Student: The target is bacterial NIF3 1, with this sequence: MYKLNFFVPLEDKESVKEALFSIGVGRYEKYESCSFETLGAGQFKPIKDANPYIGKVNKLEKVQEYKVEMICSDELIKEAIKVLKESHPYEEVAYEVFKMEEF
The starting antibody Fv, numbered sequentially along its heavy chain (HC) and light chain (LC), is: VH: EVQLVQSGAEVKKPGDSLKISCKGSGYTFTSSYIGWVRQKPGKGLEWMGIITPFISYTRYSPSSLGQVSISVDKSISTAYLQWSSLKASDTAMYYCARKLVGEDVPESERNKWYWGQGTLVTVSS VL: QSVLTQPPSVSAAPGQKVTISCSGSNSNIGLAEVSWYQQLPETAPKLLIYETNKRPSGIPDRFSGSKSGTSATLGITGLQTGDEADYYCGTFDISSETRVFGTGTKVTVL

Folding the sequences together gives this model.
């Protein structure tokens, strides 16, 4: 079982979530479409040789975005990352994958 | 060349059904969101809803929910706005708009809604 | 539905500057980027400003955008007769999960 976290613009959040839910991400036992989201401020500074989608090389950028968290089965995680990239408005998607321990 | 071409003007009566179209060309249709916007005579712009073509997922504004249907036919790169029973208050200009998404979208095209030419719908008895 | 408030009209002589305000709330302009659209008579809206202050290719730099708090502003310098149009702001509103537009402003060139 994996935990998938990704960062998404405000307007695109529900469409990206639905793309992931449509392939079975966010399913656990008797529940589907499971997620948690937090509104926050992301920040980054593109450096030399970056190809930025937002901002300019060597300029600090701040953006309002959601962090979205979902549970994902081992079988789906690779497809989930592919779907995330295909539905997301940015060329390079910020995401994290964590292996969940069972006790 | 990226284009959104909408179907022609319609003159209808109250109670008629109607399906108007918005055909996209010059880009990968499934790498986009499609939105619909209404402009009643002499009034401003009003967002109606959005569809995500690659999964056919639709979200409606509160004022449009239950009033219209948004759909796509991916095989011909076309989005639709459909009424089962028109009212006189549905008289308006209807625009489709698209925003590109996914890995292959050039930076110059990101976070922009581009509009079709509009379809005038007139509903009168 | 939430709407963004704009003045109904503004006017100025050719060559002058006008500004158009767009008032919203913490659920929209306070959080989301703002776009501006120009609608010339009997035409579809045209994107003028995106991401609050960016111009698409082909939009002259006499058009500018900004925001502060829950308000956004479109500026037009060097006003021309071809700028006579309706102008709308637009943004995303998180409380309704939908896009919203401003009430529109008619620019008249005197």
């Amino acid at each position: 079982m994996y935990k998938l976290n990704f960062f998404v613009p405000l307007e695109d959040k529900e469409s990206v979530k639905e793309a992931l839910f449509s392939i079975g991400v966010g399913r656990y036992e008797k529940y589907e479409s499971c997620s948690f989201e937090t509104l926050g401020a992301g920040q980054f500074k593109p450096i030399k040789d970056a190809n930025p989608y937002i901002g300019k090389v060597n300029k600090l950028e701040k953006v309002q975005e959601y962090k979205v968290e979902m549970i994902c089965s081992d079988e789906l995680i690779k497809e989930a990352i592919k779907v995330l990239k295909e539905s997301h408005p940015y060329e390079e998607v910020a995401y994290e994958v964590f292996k969940m321990e069972e006790f | 060349e990226v284009q959104l071409v909408q179907s022609g003007a319609e003159v209808k009566k109250p109670g008629d059904s109607l399906k108007i179209s918005c055909k996209g060309s010059g880009y990968t249709f499934t790498s986009s969101y499609i939105g619909w916007v209404r402009q009643k005579p002499g009034k401003g712009l009003e967002w109606m809803g959005i569809i995500t073509p690659f999964i056919s997922y639709t979200r409606y504004s509160p004022s449009s929910l239950g009033q219209v249907s948004i759909s796509v036919d991916k095989s011909i790169s076309t989005a639709y706005l459909q009424w089962s029973s028109l009212k006189a208050s549905d008289t308006a200009m209807y625009y489709c708009a698209r925003k590109l998404v996914g890995e292959d979208v050039p930076e110059s095209e990101r976070n922009k809604w581009y509009w079709g030419q509009g379809t005038l719908v007139t509903v009168s008895s | 539905q939430s709407v963004l408030t704009q003045p109904p009209s503004v006017s100025a002589a050719p060559g002058q500057k006008v500004t158009i305000s767009c008032s919203g709330s913490n659920s929209n302009i306070g959080l989301a980027e703002v776009s501006w659209y120009q609608q010339l008579p009997e035409t579809a809206p045209k994107l003028l400003i995106y991401e609050t202050n960016k111009r698409p290719s082909g939009i002259p730099d006499r058009f500018s955008g900004s925001k502060s708090g829950t308000s956004a502003t479109l500026g037009i310098t060097g006003l021309q007769t071809g700028d006579e149009a309706d102008y709308y702001c637009g943004t995303f509103d998180i409380s309704s999960e939908t896009r919203v537009f401003g009430t529109g402003t008619k620019v008249t060139v005197l």

Tutor: All the structures and binding outcomes here are computational predictions, and none comes from an assay.

Student: The first candidate is HC V101F. How does it fare?

Tutor: It is superior by the score and becomes the working design. In CDR-H3, valine and phenylalanine both rest against target S87 and P89, where a helix gives way to a loop. The larger ring probably covers that patch better, enough to offset losses elsewhere, including the salt bridge from HC K99 to target D12.

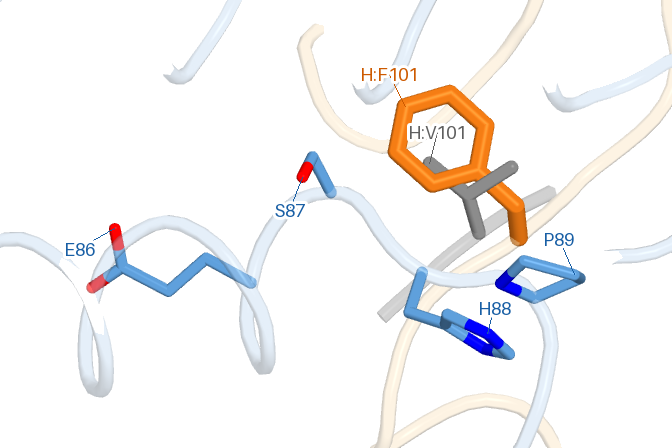
HC V101F beside target E86, S87, H88 and P89, with the old side chain gray, the new one orange and target residues blue. Each close-up shows one of several predicted models, with close polar atoms joined by dashes; the discussion ignores those that don't recur across predictions.

Student: What about HC S31K, Y57F and R110F with LC E33R?

Tutor: They bring a predicted gain, and all four are kept. HC K31 hydrogen-bonds to the backbone of target E86, where serine had no steady contact. HC F57 still lies along target E14, S15 and E18, HC F110 meets target Y53 as the arginine did, and LC R33 newly grazes target K62 and V63. The credit belongs to the set as a whole.

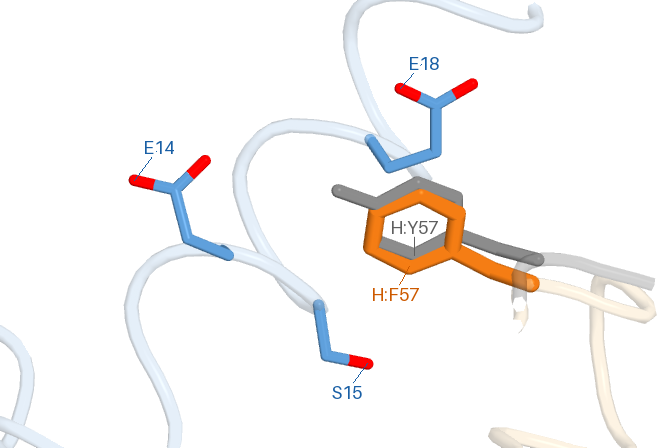
HC Y57F with target E14, S15 and E18.

Student: And HC T52L, I55V and F57W with LC I94L?

Tutor: That candidate is far inferior by the score, so it is dropped. In CDR-H2, HC L52 still touches target S15 but lacks the hydroxyl that hydrogen-bonded to it. The shorter HC V55 keeps target A19 and loses E18, while HC W57 keeps the old ring's partners. LC L94 moves from target L10 to Y66. A poorer fit along the target helix is plausible, though no single swap can be blamed.

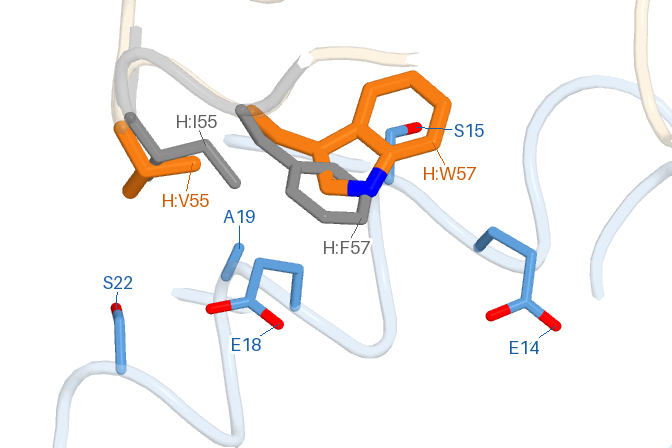
HC F57W and I55V with target E14, S15, E18, A19 and S22.

Student: How do HC F101M, E103Y, F110A and W113R do, all in CDR-H3?

Tutor: The result is a predicted loss, and the working design stays. HC M101 holds target P89 but gives up S87, and HC 103 trades target E91 for Y90. HC A110 no longer reaches target Y53, and HC R113 loses a faint touch on target E11. Removing so much aromatic surface may cost more than the new tyrosine returns.

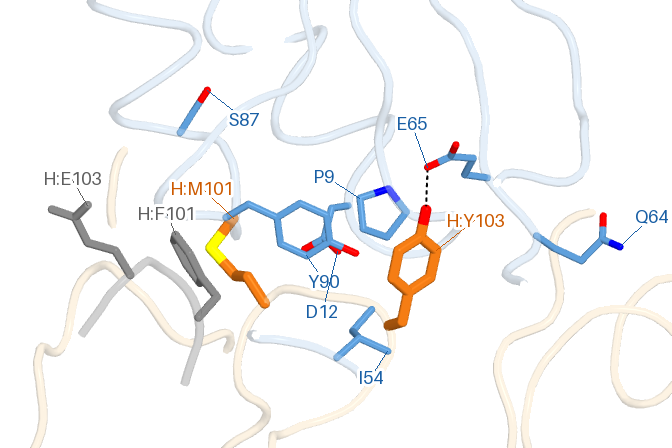
HC E103Y and F101M, with the old binder laid onto the new pose, near target I54, S87 and Y90.

Student: What happens with HC F57N and F110A plus LC A32W?

Tutor: A large predicted loss rules them out. HC N57 retains only target E18, and HC A110 again loses target Y53. Yet LC W32 spreads over target P9, L10 and E11 and hydrogen-bonds to E11, where alanine just brushed L10. Added contacts in one place do not guarantee a better design overall.

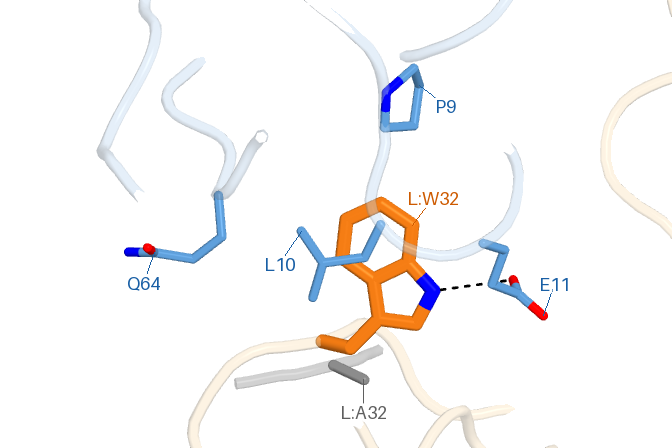
LC A32W with target P9, L10, E11 and Q64.

Student: What does LC F92K do alone?

Tutor: By the score it is far inferior, and it is discarded. The phenylalanine in CDR-L3 lies against target L10 and E11, whereas the lysine variant cannot be placed on the target with confidence. Lysine might seem a natural partner for E11, but the likely lesson is that a flexible, charged side chain cannot replace a ring against leucine.

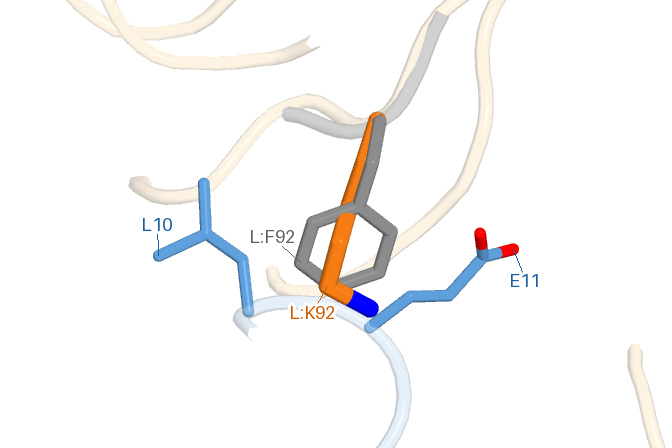
LC F92K, laid onto the earlier design's pose, beside target L10 and E11.

Student: And HC F54G, in CDR-H2?

Tutor: This is a predicted gain, and it joins the working design. The phenylalanine only skims target E86 and S87, and glycine makes no steady contact, so the contacts do not explain it. Perhaps glycine lets the loop adopt a more comfortable backbone shape.

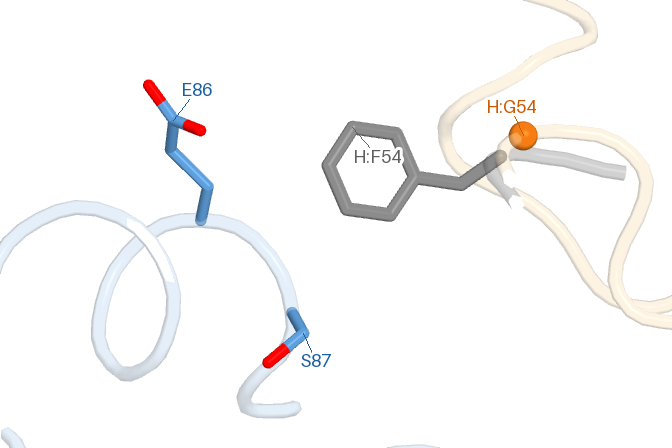
HC F54G near target E86 and S87.

Student: How about HC K99R, E103P and N111M?

Tutor: The candidate is superior by the score, and all three carry forward. HC K99 had a salt bridge to target E11 alone, while arginine's broad charged group pairs with both E11 and D12. HC M111 settles on target P89, which HC F101 now releases; asparagine had no steady partner. HC P103 exchanges contact with target E91 for light touches on K85, E86, Y90 and E91. Better charge pairing and nonpolar cover may both help, but their shares are unknown.

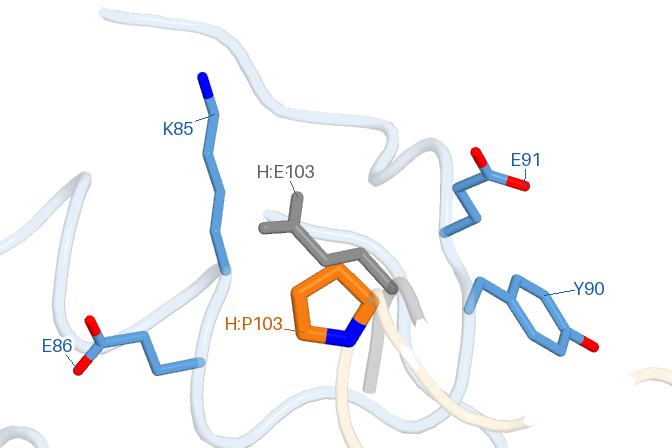
HC E103P with target K85, E86, Y90 and E91.

Student: What comes of LC F92Y?

Tutor: It is about level by the score, so phenylalanine stays. Tyrosine sits against target L10 and E11 in the same way, suggesting that the ring does the work and the hydroxyl adds little.

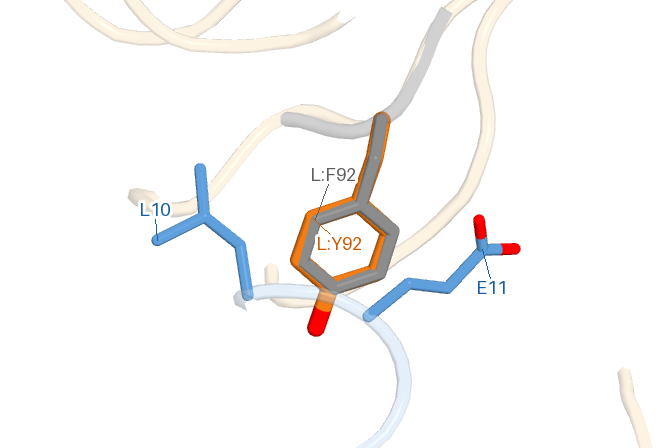
LC F92Y with target L10 and E11.

Student: And LC F92N?

Tutor: That gives a predicted loss and is set aside. Asparagine keeps target E11 but loses L10, and the salt bridge from LC E97 to target K13 disappears, although HC W113 gains a hydrogen bond to target E11. Taken with lysine and tyrosine, this points to a need for an aromatic face beside target L10.

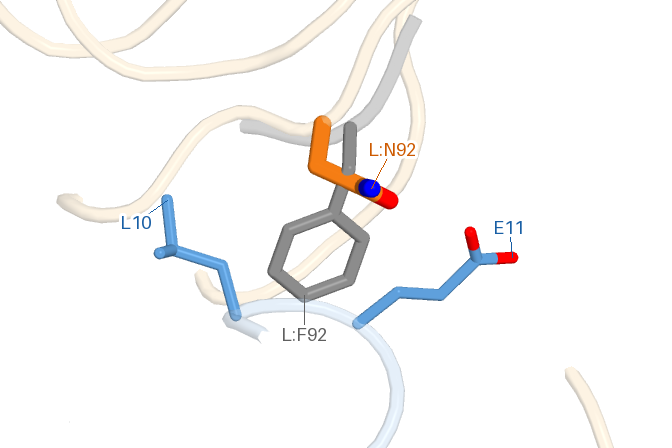
LC F92N with target L10 and E11.

Student: How does HC F101A compare?

Tutor: It is inferior by the score, and the ring is retained. Alanine loses target S87. The backbone hydrogen bond between HC G102 and target H88 goes too, as does the contact of HC M111 with target P89. Since phenylalanine also outdoes valine, its bulk probably helps seat this whole stretch of CDR-H3.

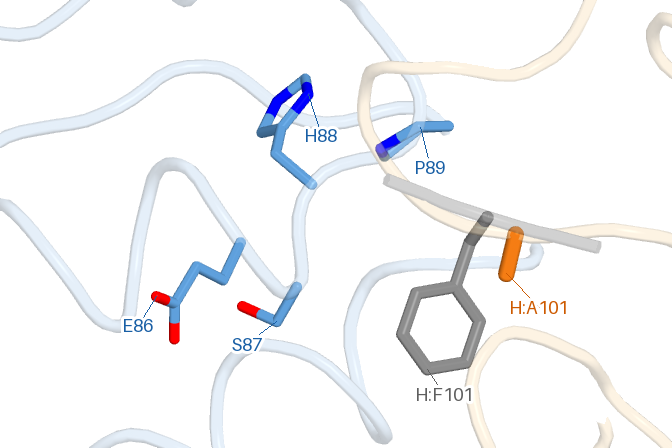
HC F101A with target E86, S87, H88 and P89.

Student: What about HC F57K?

Tutor: A predicted loss leaves the working design unchanged. The ring spans target E14, S15 and E18, but lysine touches only E18 and forms no salt bridge. HC T52 also loses its hydrogen bond to target S15, which HC R59 picks up. Acidic as this helix face is, broad coverage seems to suit it better than a positive charge here.

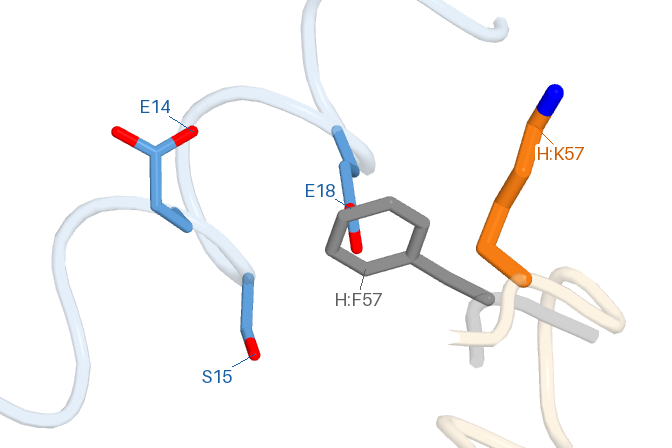
HC F57K with target E14, S15 and E18.

Student: Suppose we take HC F57Y, R59N and P103H with LC R33V?

Tutor: The combination is far inferior by the score and is not kept. HC Y57 preserves the helix contacts, HC 59 has no steady partner either way, HC H103 leans on target E91, and LC V33 loses light touches on target I54 and V63. Elsewhere, HC G102, F110 and M111 let go of target H88, Y53 and P89 respectively. CDR-H3 appears unsettled, but the responsible swap is unclear.

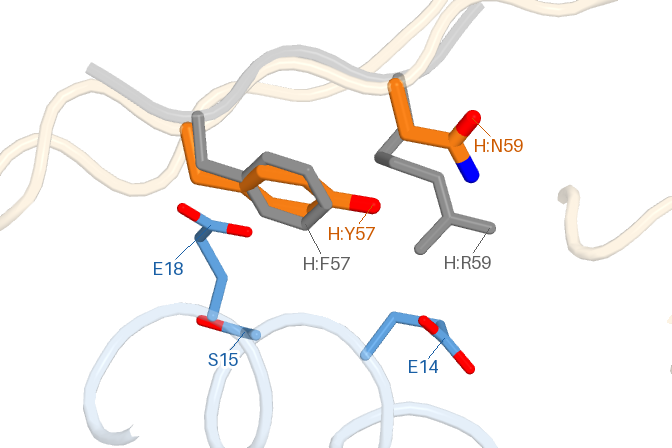
HC F57Y and R59N with target E14, S15 and E18.

Student: And HC K31G, R99L and F110V with LC K54I?

Tutor: The predicted loss is large, so none is adopted. Leucine at HC 99 cannot form the salt bridges to target E11 and D12. HC V110 loses target Y53 and Y90, LC I54 loses the hydrogen bond to the target Y53 backbone, and HC G31 gives up a slight touch on target E86. The pose shifts, and HC Y33 leaves target D12 and S15, presumably because several anchors vanish at once.

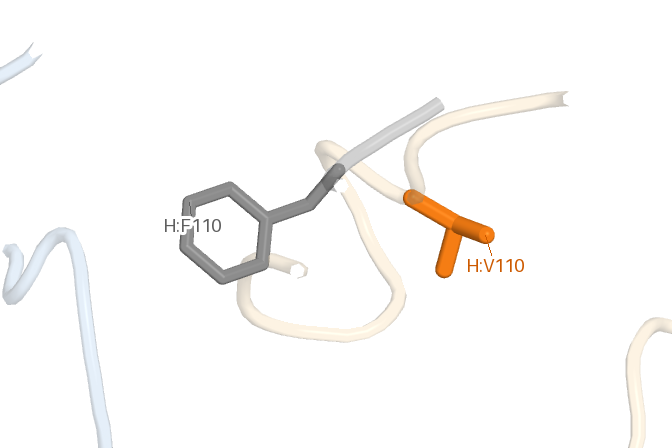
HC F110V, with the old binder laid onto the new pose and no target residue close enough to draw.

Student: How do HC R59V and G102S with LC L31T turn out?

Tutor: They too are far inferior by the score, and the working design stands. HC 59 still has no steady contact, and LC T31 meets target L39 and Q64 as leucine does. HC S102 loses the backbone hydrogen bond to target H88 and merely grazes P89. Glycine may allow a backbone shape that serine resists, though this swap is not isolated.

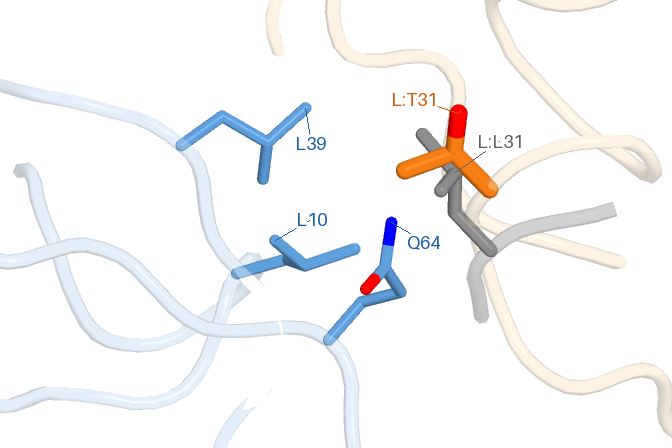
LC L31T with target L10, L39 and Q64.

Student: What does HC F110I do?

Tutor: There is no clear predicted gain or loss, so phenylalanine remains. Isoleucine keeps target Y53 and Y90, and its backbone hydrogen-bonds to Y53. LC E51 also engages that target tyrosine as HC E107 withdraws. A ring appears optional here.

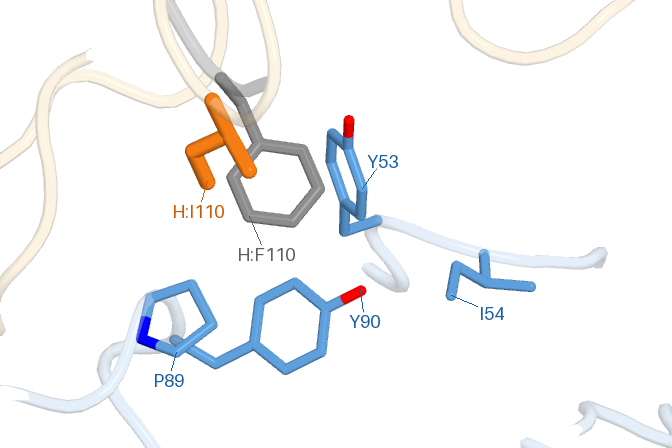
HC F110I with target Y53, I54, P89 and Y90.

Student: And HC F110R?

Tutor: The score is essentially unchanged, and the swap is not taken. Arginine leaves target Y53 and Y90 to contact E91 and hydrogen-bond to the backbone of P89, while HC M111 loses target P89. Quite different side chains seem to find comparable footholds at this position.

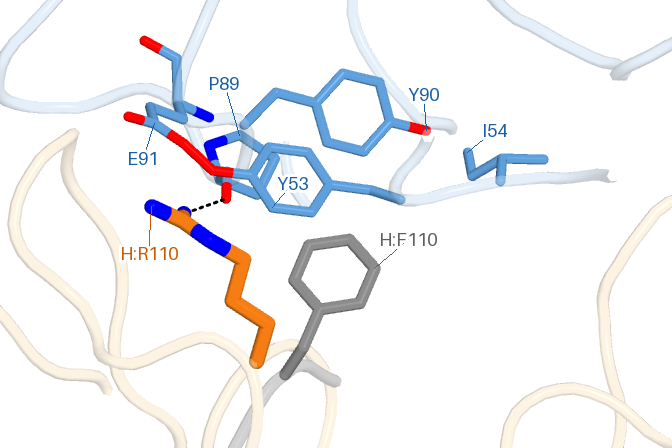
HC F110R with target Y53, I54, P89, Y90 and E91.

Student: Which design comes out best overall?

Tutor: The working design from the eighth candidate, a large predicted gain over the start, with a confidently modelled interface. It carries HC S31K, F54G, Y57F, K99R, V101F, E103P, R110F and N111M, plus LC E33R. Its sequence is: VH: EVQLVQSGAEVKKPGDSLKISCKGSGYTFTKSYIGWVRQKPGKGLEWMGIITPGISFTRYSPSSLGQVSISVDKSISTAYLQWSSLKASDTAMYYCARRLFGPDVPESEFMKWYWGQGTLVTVSS VL: QSVLTQPPSVSAAPGQKVTISCSGSNSNIGLARVSWYQQLPETAPKLLIYETNKRPSGIPDRFSGSKSGTSATLGITGLQTGDEADYYCGTFDISSETRVFGTGTKVTVL

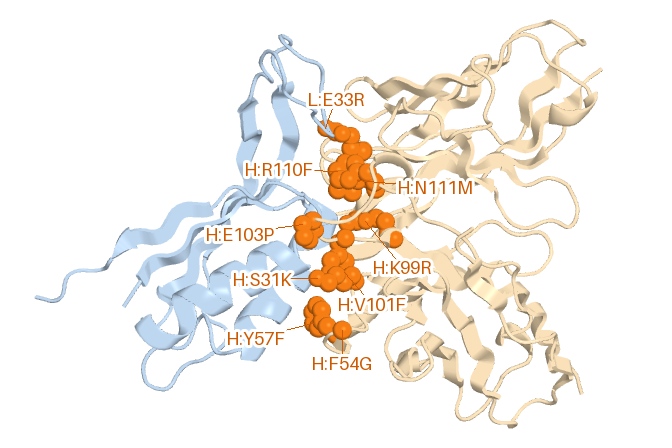
The whole final complex, with the target pale blue, the binder pale orange and side chains that differ from the start as orange spheres.

Student: So what does this target want from a binder?

Tutor: The predictions most clearly favor rings at three places: phenylalanine or tyrosine at LC 92 against target L10 and E11, phenylalanine at HC 57 along target E14, S15 and E18, and phenylalanine at HC 101 by target S87. Glycine is preferred to phenylalanine at HC 54, and HC 110 accepts phenylalanine, isoleucine or arginine.

With less certainty, because the evidence comes from combined swaps, they favor arginine at HC 99 for target E11 and D12, methionine at HC 111 for target P89, and keeping the hydrogen bonds from HC T52, HC G102 and LC K54 to target S15, H88 and Y53 respectively. HC Y33 on target D12 and S15 and LC R99 on target E11 also carry the modelled interface, though neither is varied.

They weigh against lysine or asparagine at LC 92, lysine at HC 57 and alanine at HC 101. Above all, avoid trading a well-seated ring for a positive charge simply because the target surface nearby is acidic.